# Nanobody mutations at the interface with a Sphingobacterium sorting domain protein

The target is the secretion system C-terminal sorting domain-containing protein from Sphingobacterium.

Target sequence: MASSFPFSSTTHQYRISSVSKIDPIKDEKIITNVKVFYNPVAEQITMTFKLSKQNNVTIKVMDALGNEVLNLMNGSLEAGIQSLSFEANGKVTTGVYFVRVSSNAETVVKRISVR

Starting nanobody, numbered sequentially along the chain: QVQLVESGGGMVQPGGSLRLSCAASGFTSSTLSLSWVRRAPGKGPEWVSDIHLDDGDIYYADSVKGRFTISRDNAKNTLYLQMNSLKPEDTALYYCVKLDAVGLGSKFSWGQGTQVTVSS

All structures and outcomes described here are computational predictions, not measurements.

## 1. D50Q/Y59E

D50Q/Y59E, in CDR2 of the starting design, is predicted to be harmful. Both binder positions originally engage target R111, D50 through a salt bridge and Y59 through packing, and the candidate has no reliable pose. Losing the charge, the ring or both may be responsible.

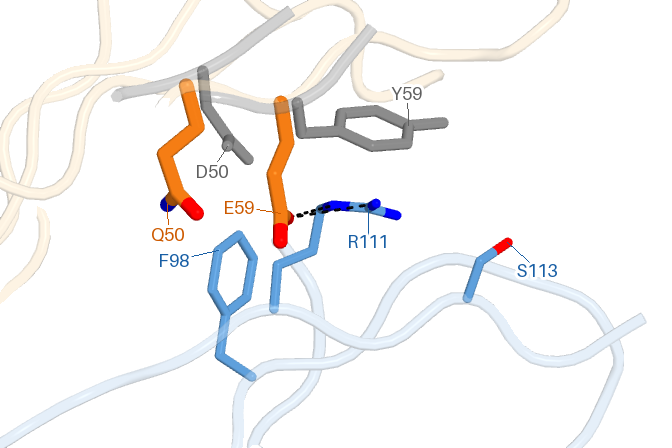
D50Q/Y59E near target F98, R111 and S113, with old side chains in gray, new ones in orange and target residues in blue. The close-ups each come from a single predicted structure, whose polar contacts are dashed; some don't hold up in repeat predictions, and the text doesn't count them.

## 2. S106D

With S106D in CDR3, computed binding goes down. The serine hydrogen-bonds to target R100. Although aspartate could in principle pair with that arginine, the candidate cannot be placed with confidence, so a complementary charge appears insufficient here.

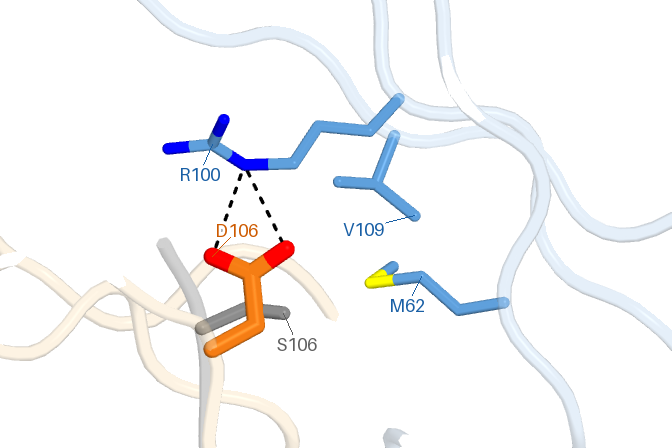
S106D beside target M62, R100 and V109.

## 3. H52F

H52F, in CDR2, is expected to enhance affinity greatly. The histidine hydrogen-bonds to the backbone of target V109 and rests against K110 and R111. Phenylalanine gives up that bond but lies against all three residues and also reaches target F98. A nonpolar ring probably suits this strand surface, where F98, V109 and the aliphatic stems of the basic residues offer hydrophobic contact. This candidate becomes the working design.

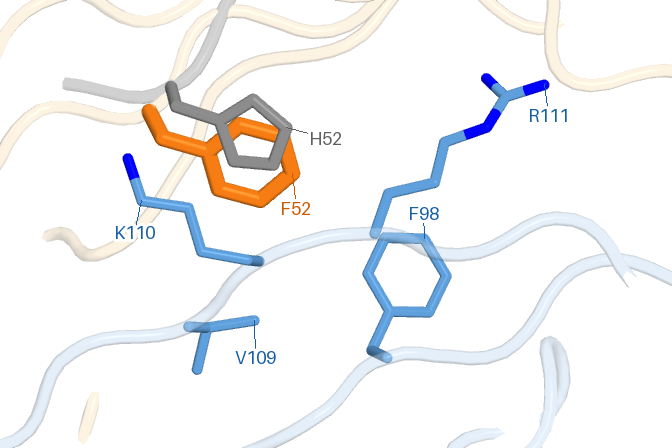
H52F among target F98, V109, K110 and R111.

## 4. Y59W

The modelled interface deteriorates sharply with Y59W in CDR2. Tyrosine lies against target R111, whereas the tryptophan candidate has no dependable pose. Aromatic character alone seems insufficient, and the larger indole may fit poorly beside the arginine.

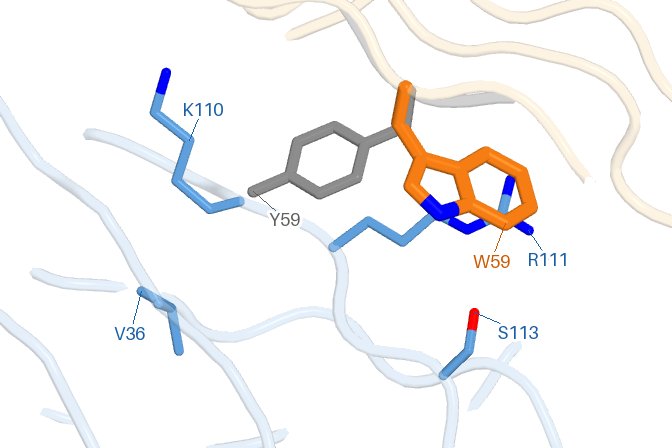
Y59W overlaid on the working design's pose, with target V36, K110, R111 and S113.

## 5. Y59L/G103V

Y59L/G103V is predicted to be strongly deleterious. Leucine removes the ring that meets target R111, while valine replaces a CDR3 glycine that only grazes target R100. The new contacts are uncertain. Lost packing and a more restricted loop backbone are both plausible causes.

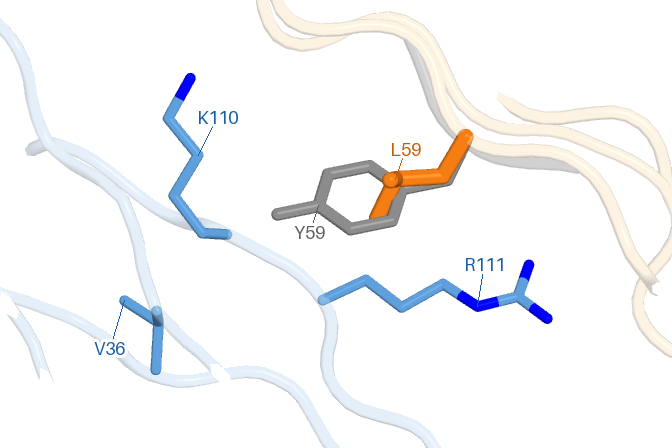
Y59L superimposed on the working design's pose, near target V36, K110 and R111.

## 6. F52H/L104R

Computed binding falls steeply with F52H/L104R. The restored histidine touches target K110 and R111 and hydrogen-bonds to the R111 backbone, but lacks phenylalanine's packing against F98 and V109. In CDR3, the backbone of L104 bonds to target R100, whereas arginine finds no lasting partner. Candidate 3 suggests that the reversion accounts for at least part of the loss.

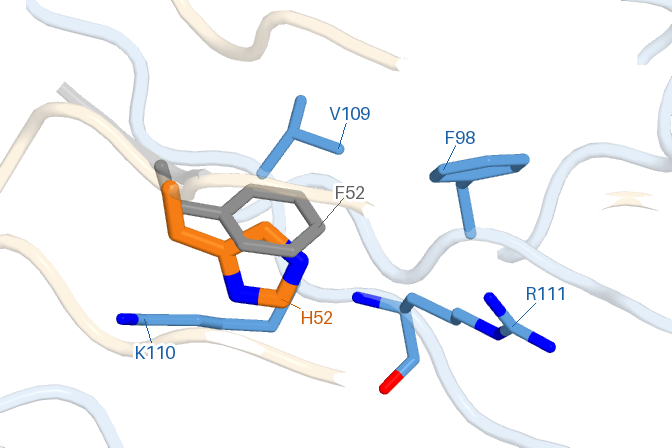
F52H with target F98, V109, K110 and R111.

## 7. S106R

S106R is expected to reduce affinity substantially. In the working design, this CDR3 serine sits against target M62, and no credible pose emerges with arginine. A long cationic side chain may be crowded here or repelled by nearby target R100.

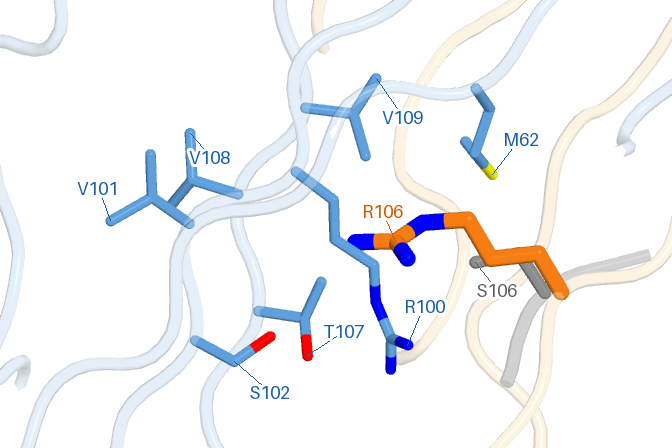
S106R laid onto the working design's pose, with target residues including M62, R100, T107 and V109.

## 8. F108Y

F108Y, in CDR3, is predicted to be very harmful. The phenylalanine nestles against target loop residues L65 and G66 and strand residue F98, while the tyrosine candidate cannot be positioned reliably. Since the only addition is a hydroxyl, this patch may lack the room or a hydrogen-bonding partner for it.

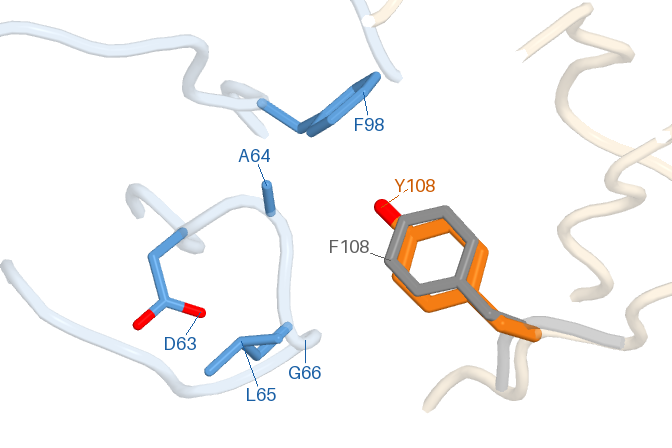
F108Y overlaid on the working design's pose, beside target D63 to G66 and F98.

## 9. F52Y/S106T

The modelled interface deteriorates with F52Y/S106T. Tyrosine retains contact with target V109, K110 and R111 and adds a hydrogen bond to the R111 backbone, but loses F98. Threonine meets target M62 as serine does, and binder F108 gains contact with target A64. The missing F98 contact is a plausible cause, although the two mutations are not separated.

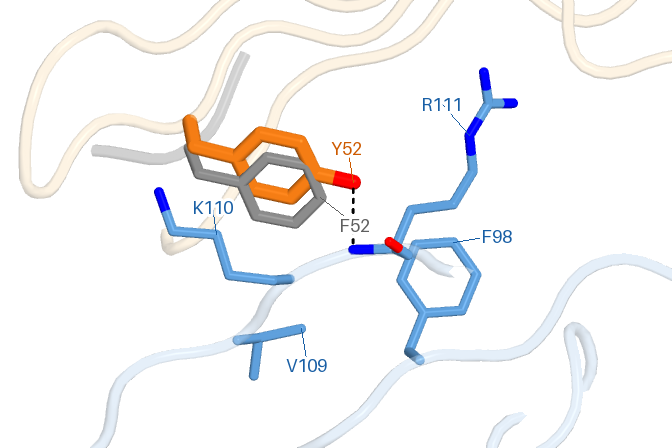
F52Y against target F98, V109, K110 and R111.

## 10. F52W/D54V

F52W/D54V, in CDR2, is predicted to be highly deleterious. Binder D54 lies against target V108 and forms a salt bridge with K110, which valine cannot do. Tryptophan may also be too bulky for the site that F52 fills. Without a trustworthy pose, either explanation remains open.

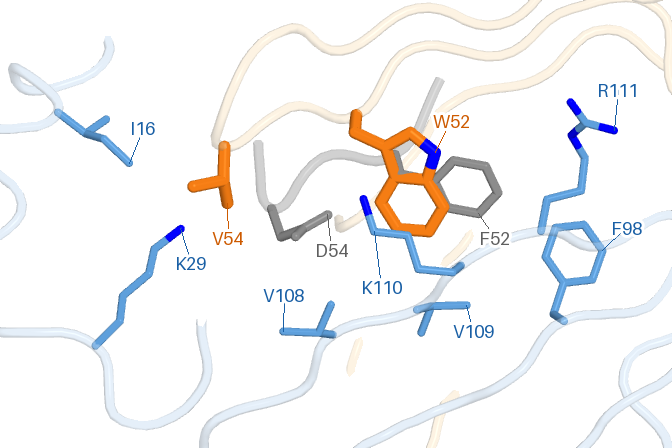
F52W/D54V with target residues including K29, F98 and V108 to R111.

## 11. T28S/F52H

T28S/F52H is expected to reduce affinity markedly. Neither threonine nor serine at this CDR1 position makes persistent contact with the target. Histidine again bonds to the backbone of target R111 while losing F98 and V109, and binder D50 gains packing against R111. These gains apparently cannot replace the hydrophobic contact.

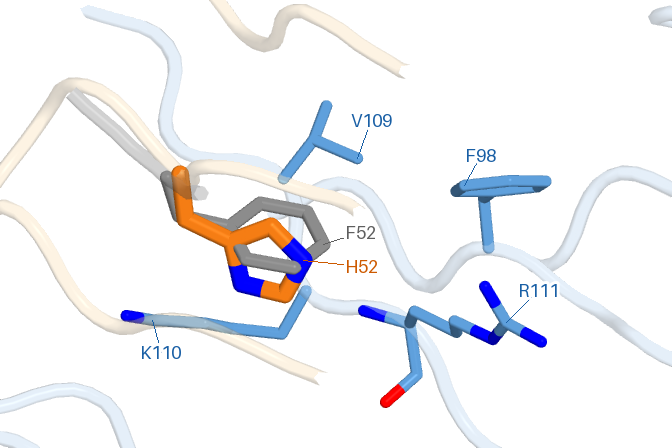
F52H beside target F98, V109, K110 and R111.

## 12. F52R/G105S

With F52R/G105S, computed binding goes down sharply. Arginine replaces the phenyl ring with a positive charge close to target K110 and R111, which may repel it. Serine could also disturb CDR3, where the G105 backbone hydrogen-bonds to target R100. The pose is too uncertain to distinguish these effects.

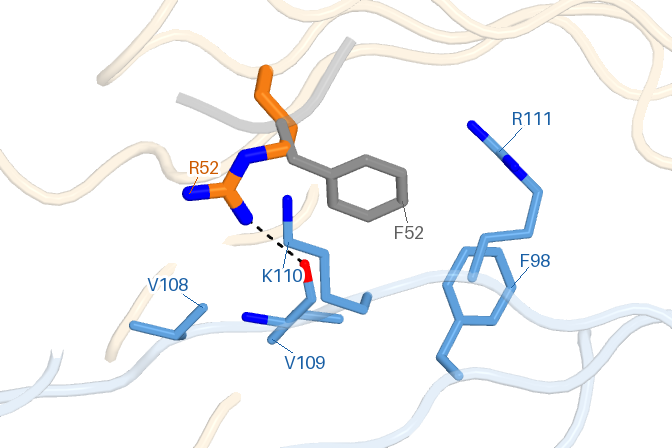
F52R near target F98 and V108 to R111.

## 13. L104D/F108V

The CDR3 pair L104D/F108V is predicted to be severely harmful. In the working design, L104 bonds through its backbone to target R100, and F108 covers target L65, G66 and F98. The candidate has no well-defined placement. Valine is probably too short to span that patch, though the aspartate may contribute too.

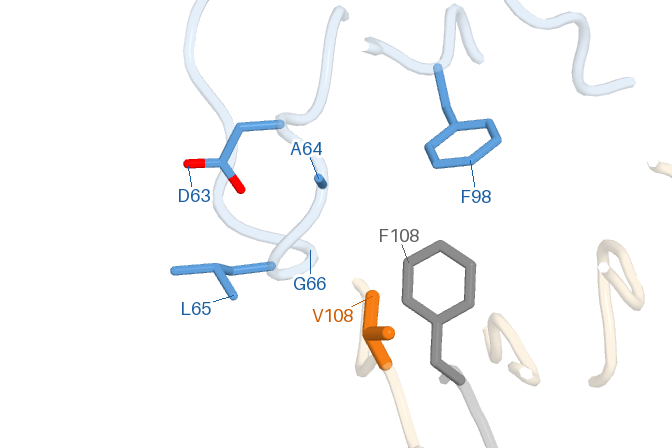
F108V facing target D63 to G66 and F98.

## 14. F52L/Y59V

F52L/Y59V is expected to reduce affinity. Leucine keeps contact with target K110 and R111 but loses F98 and V109, while valine still touches R111. The pose shifts: binder D54 leaves target V108, and binder D57 loses its salt bridge to K110. Meanwhile, framework P45 meets target L65, and binder L104 gains packing against target N104 and a backbone hydrogen bond to S102. The smaller aliphatic side chains may anchor CDR2 less well than the rings do.

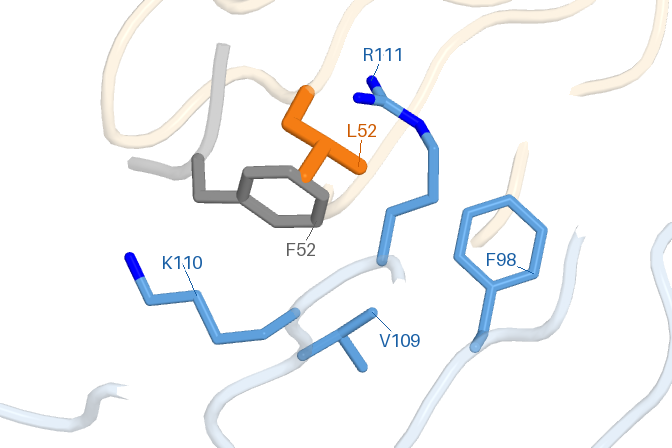
F52L alongside target F98, V109, K110 and R111.

## 15. F108K

The modelled interface deteriorates greatly with F108K. A flexible, charged chain replaces the ring that rests on target L65, G66 and F98, and no convincing pose results. Together with F108Y, this suggests that the patch tolerates polar groups poorly.

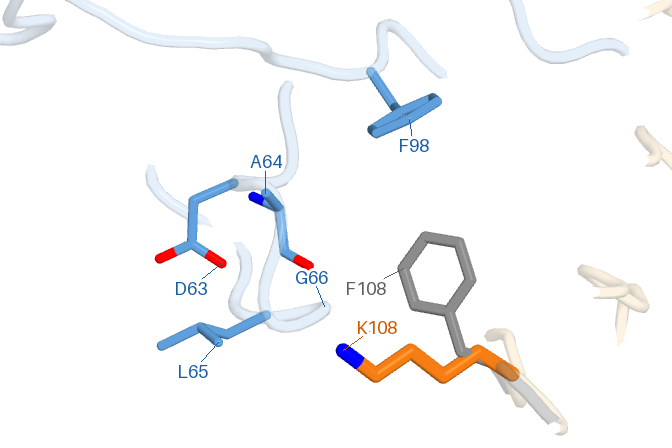
F108K superimposed on the working design's pose, near target D63 to G66 and F98.

## 16. S29F/L104P

S29F/L104P is predicted to be beneficial, and both mutations are carried forward. CDR1 position 29 has no consistent target contact before or after, and proline preserves the backbone hydrogen bond that binder L104 makes to target R100. The contacts therefore do not explain the gain. Proline might stiffen CDR3 in a useful shape, but neither mutation is tested alone.

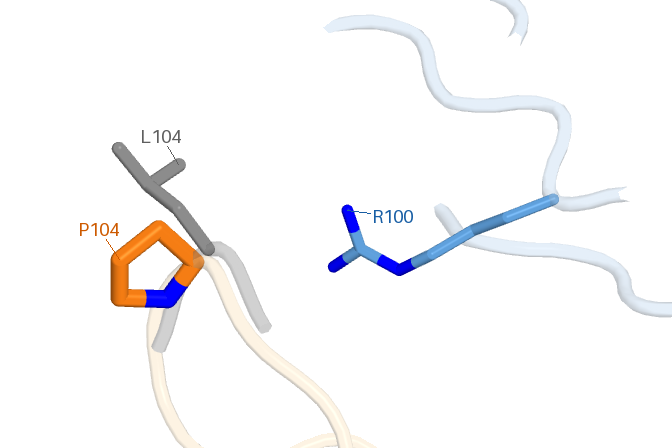
L104P beside target R100, with the previous binder laid onto the new pose.

## Final design and target preferences

The best design is S29F/H52F/L104P. Its computed binding is far better than that of the starting nanobody, and its interface is predicted with moderate confidence.

Final sequence: QVQLVESGGGMVQPGGSLRLSCAASGFTFSTLSLSWVRRAPGKGPEWVSDIFLDDGDIYYADSVKGRFTISRDNAKNTLYLQMNSLKPEDTALYYCVKLDAVGPGSKFSWGQGTQVTVSS

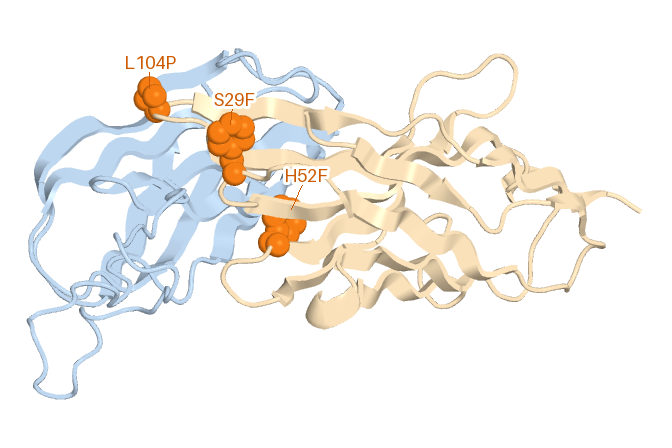
The whole final complex, with the target in pale blue, the binder in pale orange and side chains that differ from the start as orange spheres.

The predictions favor a hydrophobic center around target F98 and V109. Phenylalanine is preferred at binder position 52, where it touches both, and at position 108, where it links F98 to the target's A64 to G66 loop. Binder L32, W47 and L99 add packing, although they are never varied.

Around this center, the models favor keeping CDR2 acidic, with D50 paired to target R111 and D54, D55 and D57 to target K110, and keeping Y59 against R111. In CDR3, they favor a small, neutral serine at 106, next to target M62 and R100, and a backbone at 104 that can bond to R100, as proline's does.

Single mutations argue against charge at binder position 106, a hydroxyl or positive charge at 108, histidine at 52 and tryptophan at 59. Paired mutations caution, less directly, against other replacements at 52 and 59 and against removing the CDR2 aspartates. At position 52, the predictions consistently favor nonpolar packing against target F98 over a hydrogen bond to the target backbone.